# Seventeen Substitutions on an Antibody Fv Against an Xre Family Regulator

The target is the Xre family transcriptional regulator from *Monoglobus pectinilyticus*, possibly a single domain of it.

Target sequence: MINKNNQQIIKTVLSEILLSKRKEYKLTQEAMAHKCHITCRSYVNLENAVSIPSTPTFINILIICDIDPGEFIKKLKNAGDYT

Starting antibody Fv, heavy chain (HC) and light chain (LC), each numbered sequentially from its own first residue: VH: QVQLPESGPRLVKPSETLSLTCSVSGESINSGGPGWTWIRQHPGKGLEWIGNISFVGIEYYSPSLKTRLTISIDTSKNQFYLRLNSATAADTAVYYCARAAREYAGDPVVYRVFQVWGQGTTVTVSS VL: DIVMTQSPLSLPVTPGEPASISCRSSQSLLLSEDVSALDWYLQKPGQSPQLLIYLDSYRFSGVPDRFSGSGSGTYFTLKISRVEAEDVGVYYCMQDFSVTLTFGQGTKVEIK

Folding the sequences together gives this model.
């Protein structure tokens, strides 16, 4: 079961990875949103740890941004206490 | 209030490792969100960013220092560290630690800024 | 790396007069919605740097409204509408658009 603390950890881990990817790609937030097929406001909310994406959006982001799901899970485990 | 005192040796001999500690008070370093940063200022010169480590362990290092540089966190001591191997006279500077955290700029814009700085510690590299 | 070039490097001022500092980036810092990854810091004599302006034009908490920022993605201006004696120090622009953060050379503001 994922509690509210684990939801916040998911938001922050995803936000840090997205920020890192956008800086590597040297893109604006608008261009990054276009790349991920979401609105600029939705992308900004993800990068700022304000929201969690839907499952389809999350999967698209992992694919489009070349995010290894195993490494994502590892970072969640290291940042959170999944009990 | 968050405070970031720096500490470490004020004199380092050439070829030795420059090691500094930033002690974080007023907040847990493991709170999620902030990045932890080192910045230096050479005598009579401007500011130079050294590197950053995020809450999730993503590290960024200045390209000119990357091969000699390690930034690390110890959550049990609420501290983060700078290690710069093979010191030279060119590493003589005031070293600052800084907290990079979210700041609001109207809805929905949020951005990371260096809102809290340490007082700085002078390190001299000299034989 | 993104090169940040400040002008002037030295700015003598008379209290009560306006002051203007410019900063030019070697590439666009534009993030979104006319928002640029450009910050301004002030280092007063003998002190650590302190944040003044972030994202080109947003004043940090507690910064007087005589400070304002504006810019165009590659060219940025910090203005002080009426300089006070406490405003002396070195002003730095900084970009946080790329993974490598860089500062301008600094502009020393001093009472003439």
């Amino acid at each position: 079961m994922i509690n509210k603390n684990n939801q916040q950890i998911i938001k922050t881990v995803l936000s840090e990875i997205l920020l890192s990817k956008r800086k590597e790609y040297k893109l604006t937030q608008e261009a990054m949103a276009h790349k991920c097929h979401i609105t600029c406001r939705s992308y900004v909310n993800l990068e700022n740890a304000v929201s969690i994406p839907s499952t389809p959006t999350f999967i698209n982001i992992l694919i489009i941004c070349d995010i290894d799901p195993g490494e994502f899970i590892k970072k969640l485990k290291n940042a959170g206490d999944y009990t | 209030q968050v405070q970031l005192p720096e500490s470490g040796p004020r004199l380092v001999k050439p070829s030795e490792t420059l090691s500094l500690t930033c002690s974080v008070s007023g907040e847990s370093i493991n709170s999620g969100g902030p990045g932890w940063t080192w910045i230096r200022q050479h005598p009579g010169k401007g500011l130079e960013w050294i590197g950053n480590i995020s809450f999730v362990g993503i590290e960024y290092y200045s390209p000119s220092l990357k091969t000699r540089l390690t930034i690390s966190i110890d959550t049990s001591k609420n501290q983060f560290y700078l290690r710069l191997n093979s010191a030279t006279a060119a590493d003589t500077a005031v070293y600052y630690c800084a907290r990079a955290a979210r700041e609001y700029a109207g809805d929905p814009v949020v951005y990371r800024v260096f809102q809290v700085w340490g007082q700085g510690t002078t390190v001299t590299v000299s034989s | 790396d993104i090169v940040m070039t400040q002008s002037p490097l030295s700015l003598p001022v008379t209290p009560g007069e306006p002051a203007s500092i410019s900063c030019r980036s070697s590439q666009s810092l534009l993030l979104s919605e006319d928002v640029s990854a450009l910050d301004w810091y002030l280092q007063k004599p003998g002190q650590s740097p302190q944040l003044l302006i972030y994202l080109d034009s947003y004043r940090f908490s507690g910064v007087p409204d005589r400070f304002s920022g504006s810019g165009s993605g590659t060219y940025f201006t910090l203005k002080i509408s009426r300089v006070e004696a406490e405003d002396v120090g070195v002003y730095y622009c900084m970009q946080d658009f790329s993974v490598t953060l860089t500062f301008g050379q600094g502009t020393k503001v001093e009472i003439k």

Every structure and every verdict on binding here is computed, read from predicted complexes rather than measured at the bench.

## LC S98P

The S98P substitution seems to hurt, and the predicted loss is large. Ser98 sits in CDR-L3 of the light chain, where it makes only slight contact with the target's Lys23. With Pro98 in place, the modelling no longer settles on a reliable placement of the binder, so there are no new contacts to read. A likely reason is that proline's ring stiffens the loop, and the neighbors in that loop, Asp96, Phe97 and Val99, all touch the target. The parent sequence keeps Ser98.

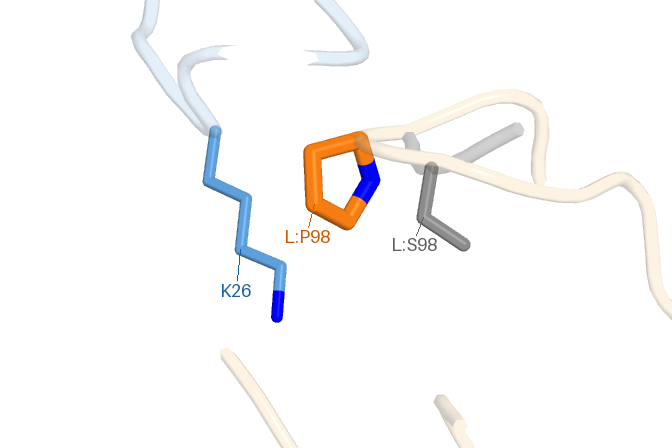
Close-up of LC S98P, with the old side chain in gray, the new one in orange and the target's Lys26 in blue. Dashes in these pictures mark polar contacts in a single prediction; the description keeps to bonds found in a majority of the models.

## LC L101K

Carrying L101K, the design is predicted to bind far worse than the parent sequence. Leu101 is also in CDR-L3, and it too only grazes the target's Lys23. The substitution puts a positively charged side chain next to a target residue that is already positive, and the model again finds no dependable pose. Repulsion between like charges is the simplest inference. Leu101 stays.

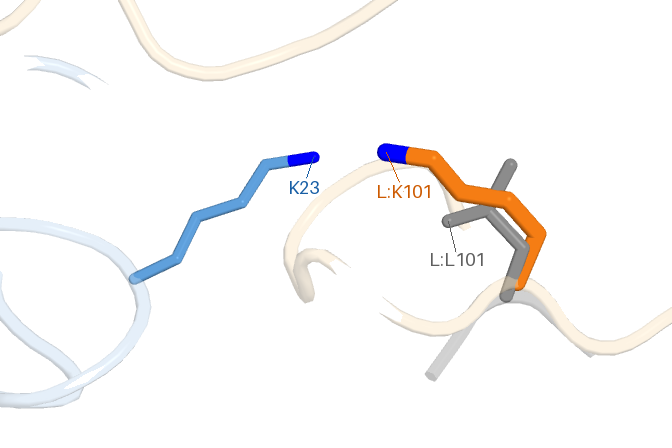
Close-up of LC L101K near the target's Lys23, with the variant laid onto the earlier design's pose.

## LC S32T

For this binder, S32T is predicted to be neutral. Ser32 lies in CDR-L1 and has a light contact with the target's Glu30. Thr32 keeps that contact and adds an equally light one with Gln29. Threonine is serine plus one methyl group, with the hydroxyl retained, so a small change in chemistry at a lightly used position plausibly brings a small effect. A tie does not replace the parent sequence, so Ser32 remains.

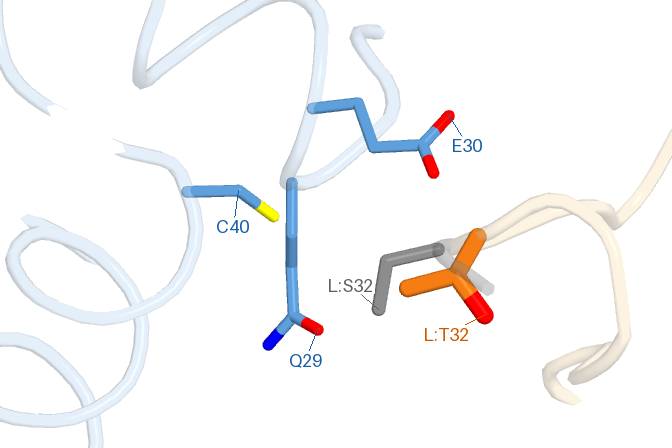
Close-up of LC S32T, with the target's Gln29 and Glu30 among the residues drawn.

## HC I58K

Against the parent sequence, I58K likely loses on binding, and by a wide margin. We are now in CDR-H2 of the heavy chain, where Ile58 rests against the target's Glu16 and Ile17. One might hope that a lysine would pair with Glu16, but the prediction yields no trustworthy pose that shows it. The inference is that a charged side chain is a poor replacement for a greasy one beside Ile17. Ile58 is kept.

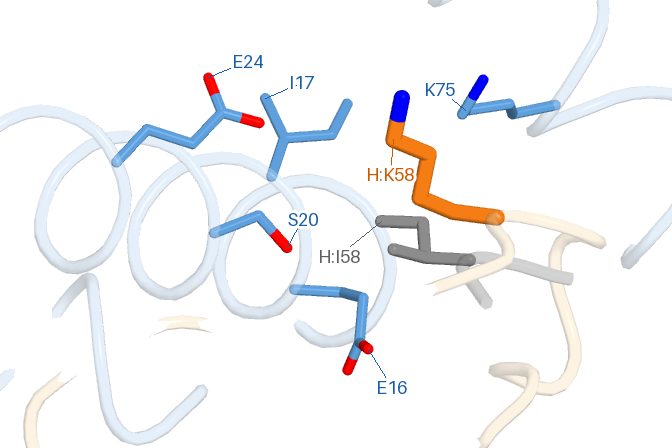
Close-up of HC I58K, with the target's Glu16 and Ile17 among the residues drawn.

## HC R112Y

The R112Y substitution seems to help, and the predicted gain is large. Arg112, in CDR-H3, forms a salt bridge with the target's Glu16 and lies against Leu19. Tyr112 gives up the salt bridge but hydrogen-bonds to Glu16, and it makes close contact with both Glu16 and Leu19. Elsewhere, HC Phe55 gains contact with Glu16 and HC Val56 with Lys75, while HC Ile58 lets go of Glu16. Tyrosine probably suits this spot because it offers a polar group and an aromatic surface together. Tyr112 is carried forward, and this design becomes the parent sequence.

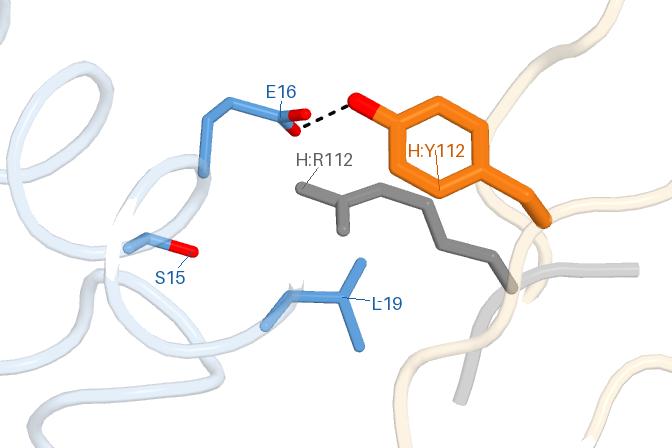
Close-up of HC R112Y, with the target's Ser15, Glu16 and Leu19 drawn.

## HC V109L

Carrying V109L, the design is expected to bind about like the parent sequence. Val109 is in CDR-H3 and has a marginal contact with the target's Asn48. The larger Leu109 reaches Gln29 as well, but both contacts are faint. HC Ile58 also regains Glu16. Since both neighbors here are polar, extra greasy bulk may have little to grip. Val109 stays.

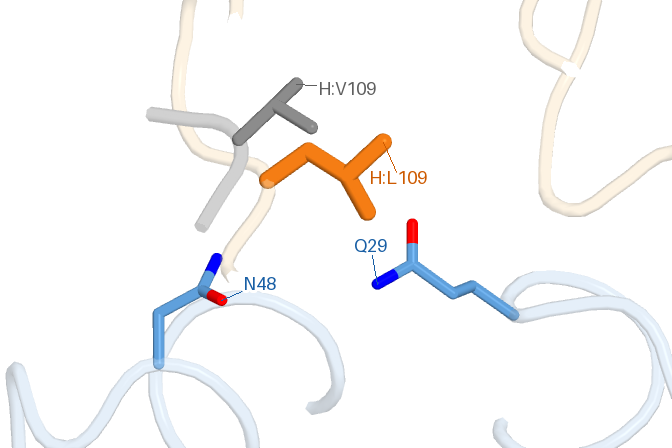
Close-up of HC V109L, with the target's Gln29 and Asn48 drawn.

## HC V56L

For this binder, V56L is predicted to hinder binding severely. Val56 sits in CDR-H2 and touches the target's Val13, Glu16 and Lys75. Leu56 touches the same three residues, so its own contacts do not explain the result. The visible damage is next door: HC Ile58 loses Ile17, and HC Tyr60 loses its hydrogen bond to Ser20. Perhaps leucine's different shape disturbs how the loop sits, though that is only an inference. Val56 is retained.

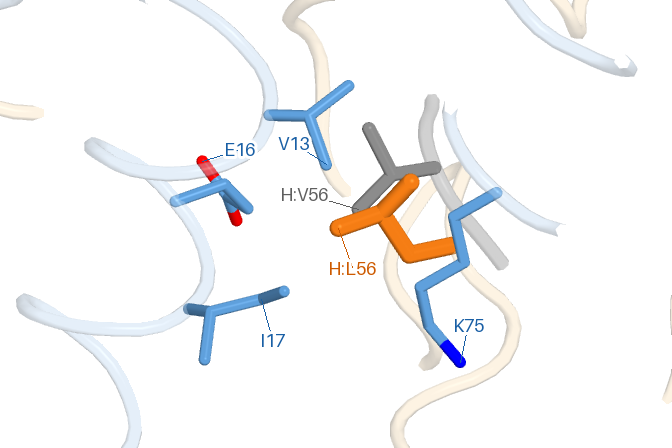
Close-up of HC V56L, with the target's Val13, Glu16, Ile17 and Lys75 drawn.

## LC D96E

Against the parent sequence, D96E likely loses on binding, again heavily. Asp96, in CDR-L3, forms a salt bridge with the target's Lys23. Glutamate carries the same negative charge on a side chain one carbon longer, yet the model gives no firm pose for it. Because the charge is unchanged, the extra length is the natural suspect. Asp96 stays where it is.

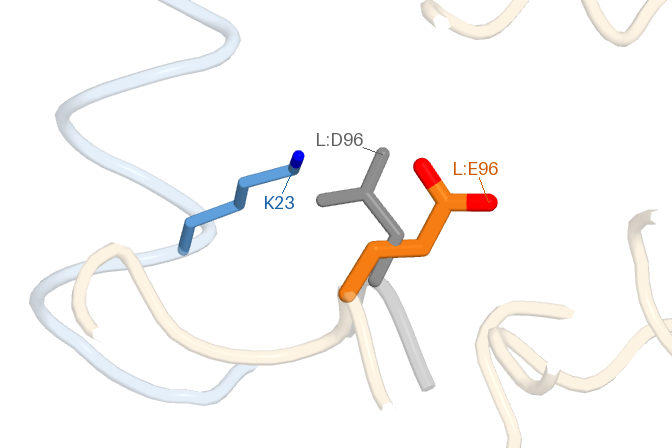
Close-up of LC D96E, with the target's Lys23 drawn.

## HC V56M

The V56M substitution seems to hurt, with a large predicted loss. This is the same CDR-H2 position, where the parent's valine meets the target's Val13, Glu16 and Lys75. Methionine is also hydrophobic, but it is longer and more flexible, and the predicted complex no longer holds a clear arrangement. Being greasy is evidently not enough here, and the shape of the side chain may matter too. Val56 is retained once more.

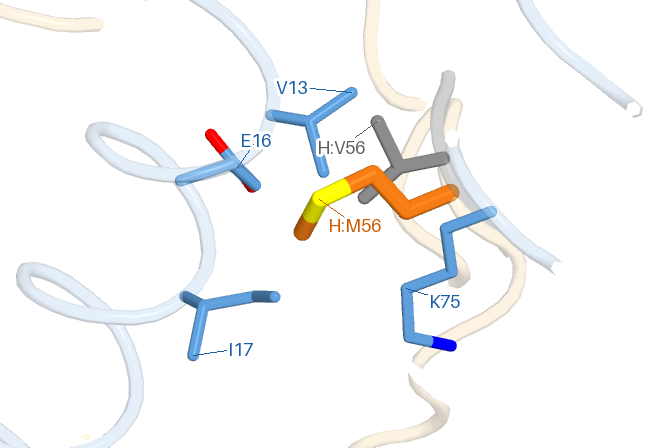
Close-up of HC V56M, with the target's Val13, Glu16, Ile17 and Lys75 drawn.

## LC V99I

Carrying V99I, the design is predicted to bind much like the parent sequence. Val99 belongs to CDR-L3 and leans on the target's Lys23 and Glu24. Ile99 keeps Lys23 but loses Glu24. On the heavy chain, Ile58 picks up Glu16 while Val56 drops Lys75. These small gains and losses may roughly cancel, which would fit a swap between two similar hydrophobic side chains. Val99 stays.

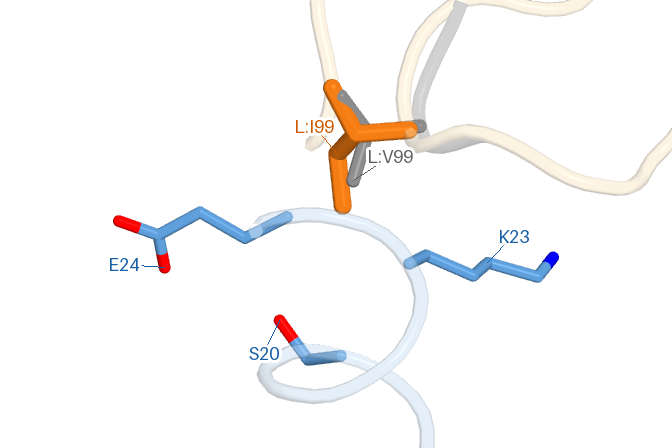
Close-up of LC V99I, with the target's Lys23 and Glu24 among the residues drawn.

## HC V109H

For this binder, V109H is predicted to be neutral. In the parent sequence, Val109 has only its faint contact with the target's Asn48. His109 instead hydrogen-bonds to Gln29, a sensible polar pairing. There is more: the backbone of HC Val56 gains a hydrogen bond to Lys75, and HC Tyr60 gains both a hydrogen bond and close contact with Glu24. On paper that looks like progress, and the contacts do not explain why the prediction stays level. Val109 remains.

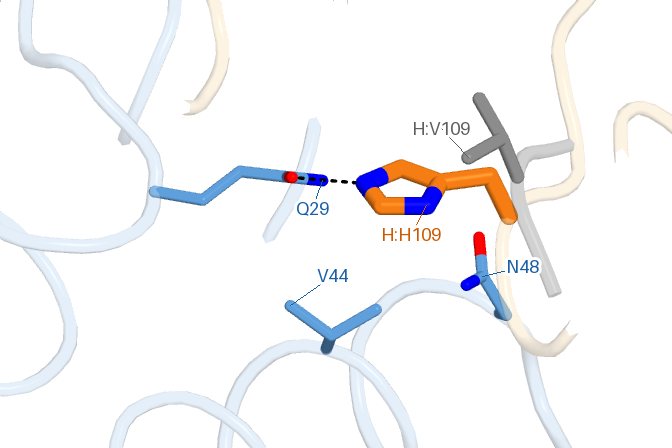
Close-up of HC V109H, with the target's Gln29 and Asn48 among the residues drawn.

## LC F97L

Against the parent sequence, F97L likely loses on binding by a large margin. Phe97, in CDR-L3, covers the target's Lys26 and Leu27. Leucine is still hydrophobic, but it is smaller and has no aromatic ring, and the model cannot place the resulting design with confidence. The inference is that this spot relies on the broad, flat surface of the ring. Phe97 is kept.

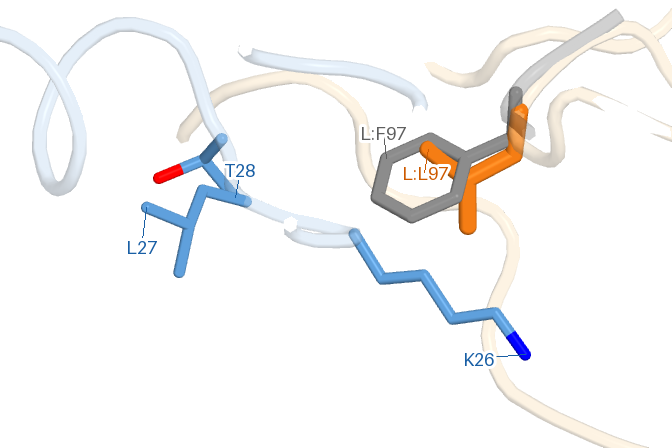
Close-up of LC F97L, with the target's Lys26 and Leu27 among the residues drawn.

## HC V56I

The V56I substitution seems to help, and the predicted gain is clear. Val56 touches the target's Val13, Glu16 and Lys75; Ile56 keeps all three and adds Ile17. Nearby, HC Ser54 now meets Glu16, and HC Tyr60 gains a hydrogen bond and close contact with Glu24. A plausible reason is that isoleucine keeps valine's branching next to the backbone while adding one more carbon of greasy surface. Ile56 is carried forward, joining Tyr112 in the parent sequence.

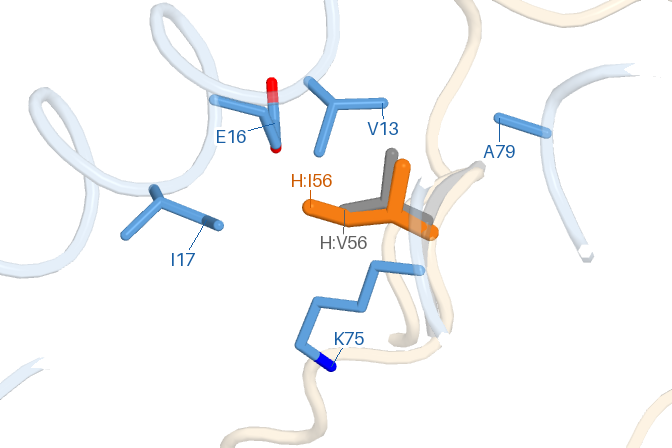
Close-up of HC V56I, with the target's Val13, Glu16, Ile17 and Lys75 among the residues drawn.

## HC F55Y

Carrying F55Y, the design is predicted to bind far worse than the parent sequence. Phe55 is in CDR-H2, pressed against the target's Thr12 and Glu16. Tyr55 leaves both and lies against Ala79 instead. HC Ser54 loses Glu16 and HC Ile56 loses Lys75, while HC Ile58 gains Glu16. The two side chains differ by one hydroxyl, so the added polarity is probably unwelcome here. Phe55 stays.

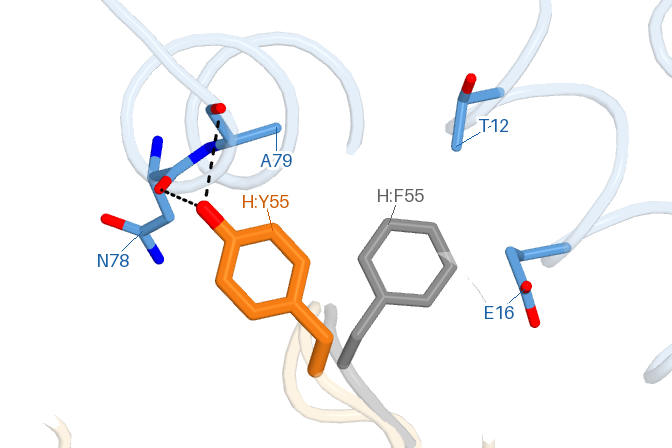
Close-up of HC F55Y, with the target's Thr12, Glu16 and Ala79 among the residues drawn.

## LC S98Q

For this binder, S98Q is predicted to hinder binding, by a clear margin. In the current parent sequence, Ser98 rests against the target's Lys26, and Gln98 does the same. The losses lie elsewhere: HC Tyr60 gives up its hydrogen bond and close contact with Glu24, and LC Val99 also loses Glu24. Glutamine is considerably bulkier than serine, which may shift the surroundings. Ser98 stays.

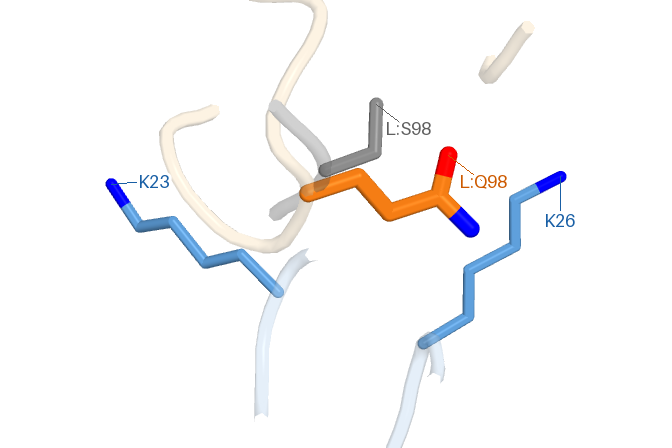
Close-up of LC S98Q, with the target's Lys23 and Lys26 drawn.

## LC L31V

Against the parent sequence, L31V likely wins on binding, by a clear margin. Leu31, in CDR-L1, shares a backbone-to-backbone hydrogen bond with the target's Gln29. Val31 keeps that bond, and its side chain now rests against Gln29 as well. There is a cost, since the side chain of HC Arg102 loses a hydrogen bond to the backbone of Glu47. The more compact valine may simply fit better beside Gln29. Val31 is carried forward with Tyr112 and Ile56.

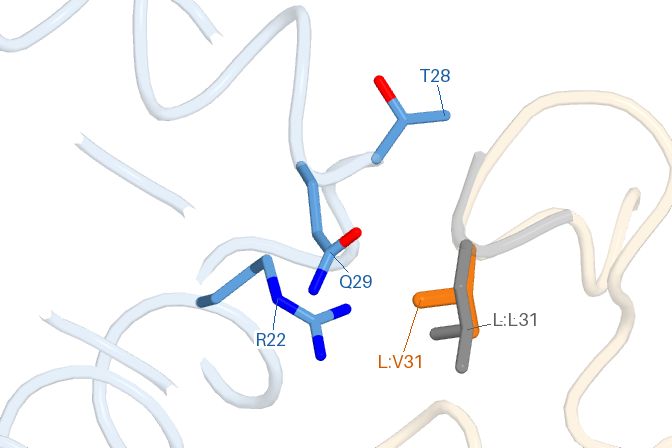
Close-up of LC L31V, with the target's Gln29 among the residues drawn.

## LC V31S

The V31S substitution seems to hurt, and the predicted loss is clear. Ser31 keeps the backbone-to-backbone hydrogen bond with the target's Gln29 but loses the side-chain contact that Val31 makes. The backbone of LC Asp96 gains a hydrogen bond to Lys23, which evidently does not compensate. Serine is smaller and more polar, so the missing hydrophobic contact is a reasonable explanation. Val31 stays in the parent sequence.

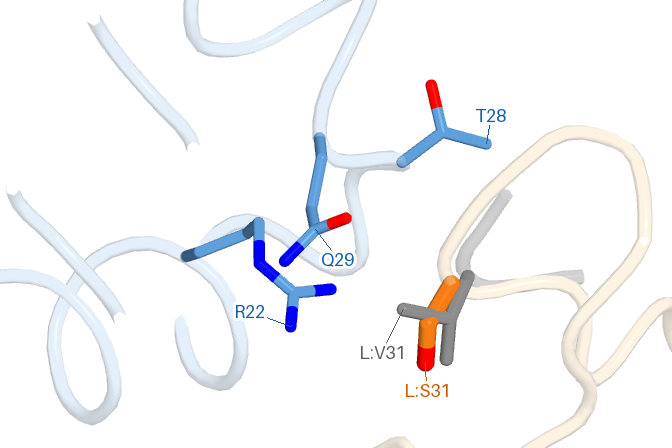
Close-up of LC V31S, with the target's Gln29 among the residues drawn.

## The overall best design

The best design carries three substitutions relative to the start: HC R112Y, HC V56I and LC L31V. It is predicted to bind far better than the starting Fv, with a confidently modelled interface. Whether it binds in reality is unknown.

Final design, HC and LC: VH: QVQLPESGPRLVKPSETLSLTCSVSGESINSGGPGWTWIRQHPGKGLEWIGNISFIGIEYYSPSLKTRLTISIDTSKNQFYLRLNSATAADTAVYYCARAAREYAGDPVVYYVFQVWGQGTTVTVSS VL: DIVMTQSPLSLPVTPGEPASISCRSSQSLLVSEDVSALDWYLQKPGQSPQLLIYLDSYRFSGVPDRFSGSGSGTYFTLKISRVEAEDVGVYYCMQDFSVTLTFGQGTKVEIK

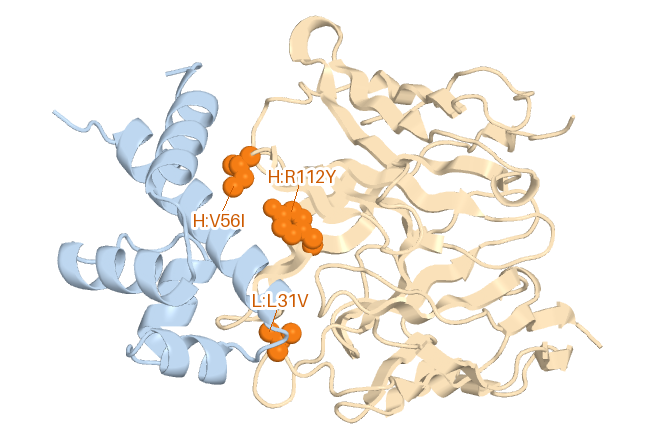
The whole final complex, with the target in pale blue, the binder in pale orange and the side chains that differ from the start shown as orange spheres.

## What this target wants from a binder

The predictions favor a heavy chain that sets a hydrophobic CDR-H2 against the target's helices. At HC 56, a side chain branched next to the backbone does best: isoleucine beats valine, while leucine and methionine fall far behind. HC 55 favors phenylalanine over tyrosine, and HC 58 favors isoleucine over lysine. In CDR-H3, HC 112 favors tyrosine over arginine, as it can both hydrogen-bond to Glu16 and cover Leu19. HC 109 is tolerant, with valine, leucine and histidine predicted to be level.

On the light chain, the predictions favor aspartate at 96, facing the target's Lys23, and phenylalanine at 97, over Lys26 and Leu27. The slightly longer glutamate and the smaller leucine both cost a great deal there. LC 31 favors a compact hydrophobic residue, with valine ahead of both leucine and serine. LC 98 favors a small serine over proline or glutamine. Valine and isoleucine look interchangeable at LC 99, as do serine and threonine at LC 32.

What to avoid follows from this: positive charge near Lys23, charge or added polarity within the greasy part of CDR-H2, and extra length where a short side chain already fits. One caution applies throughout. Contacts often shift far from the substitution, and a longer list of contacts does not always come with better predicted binding, as HC V109H shows.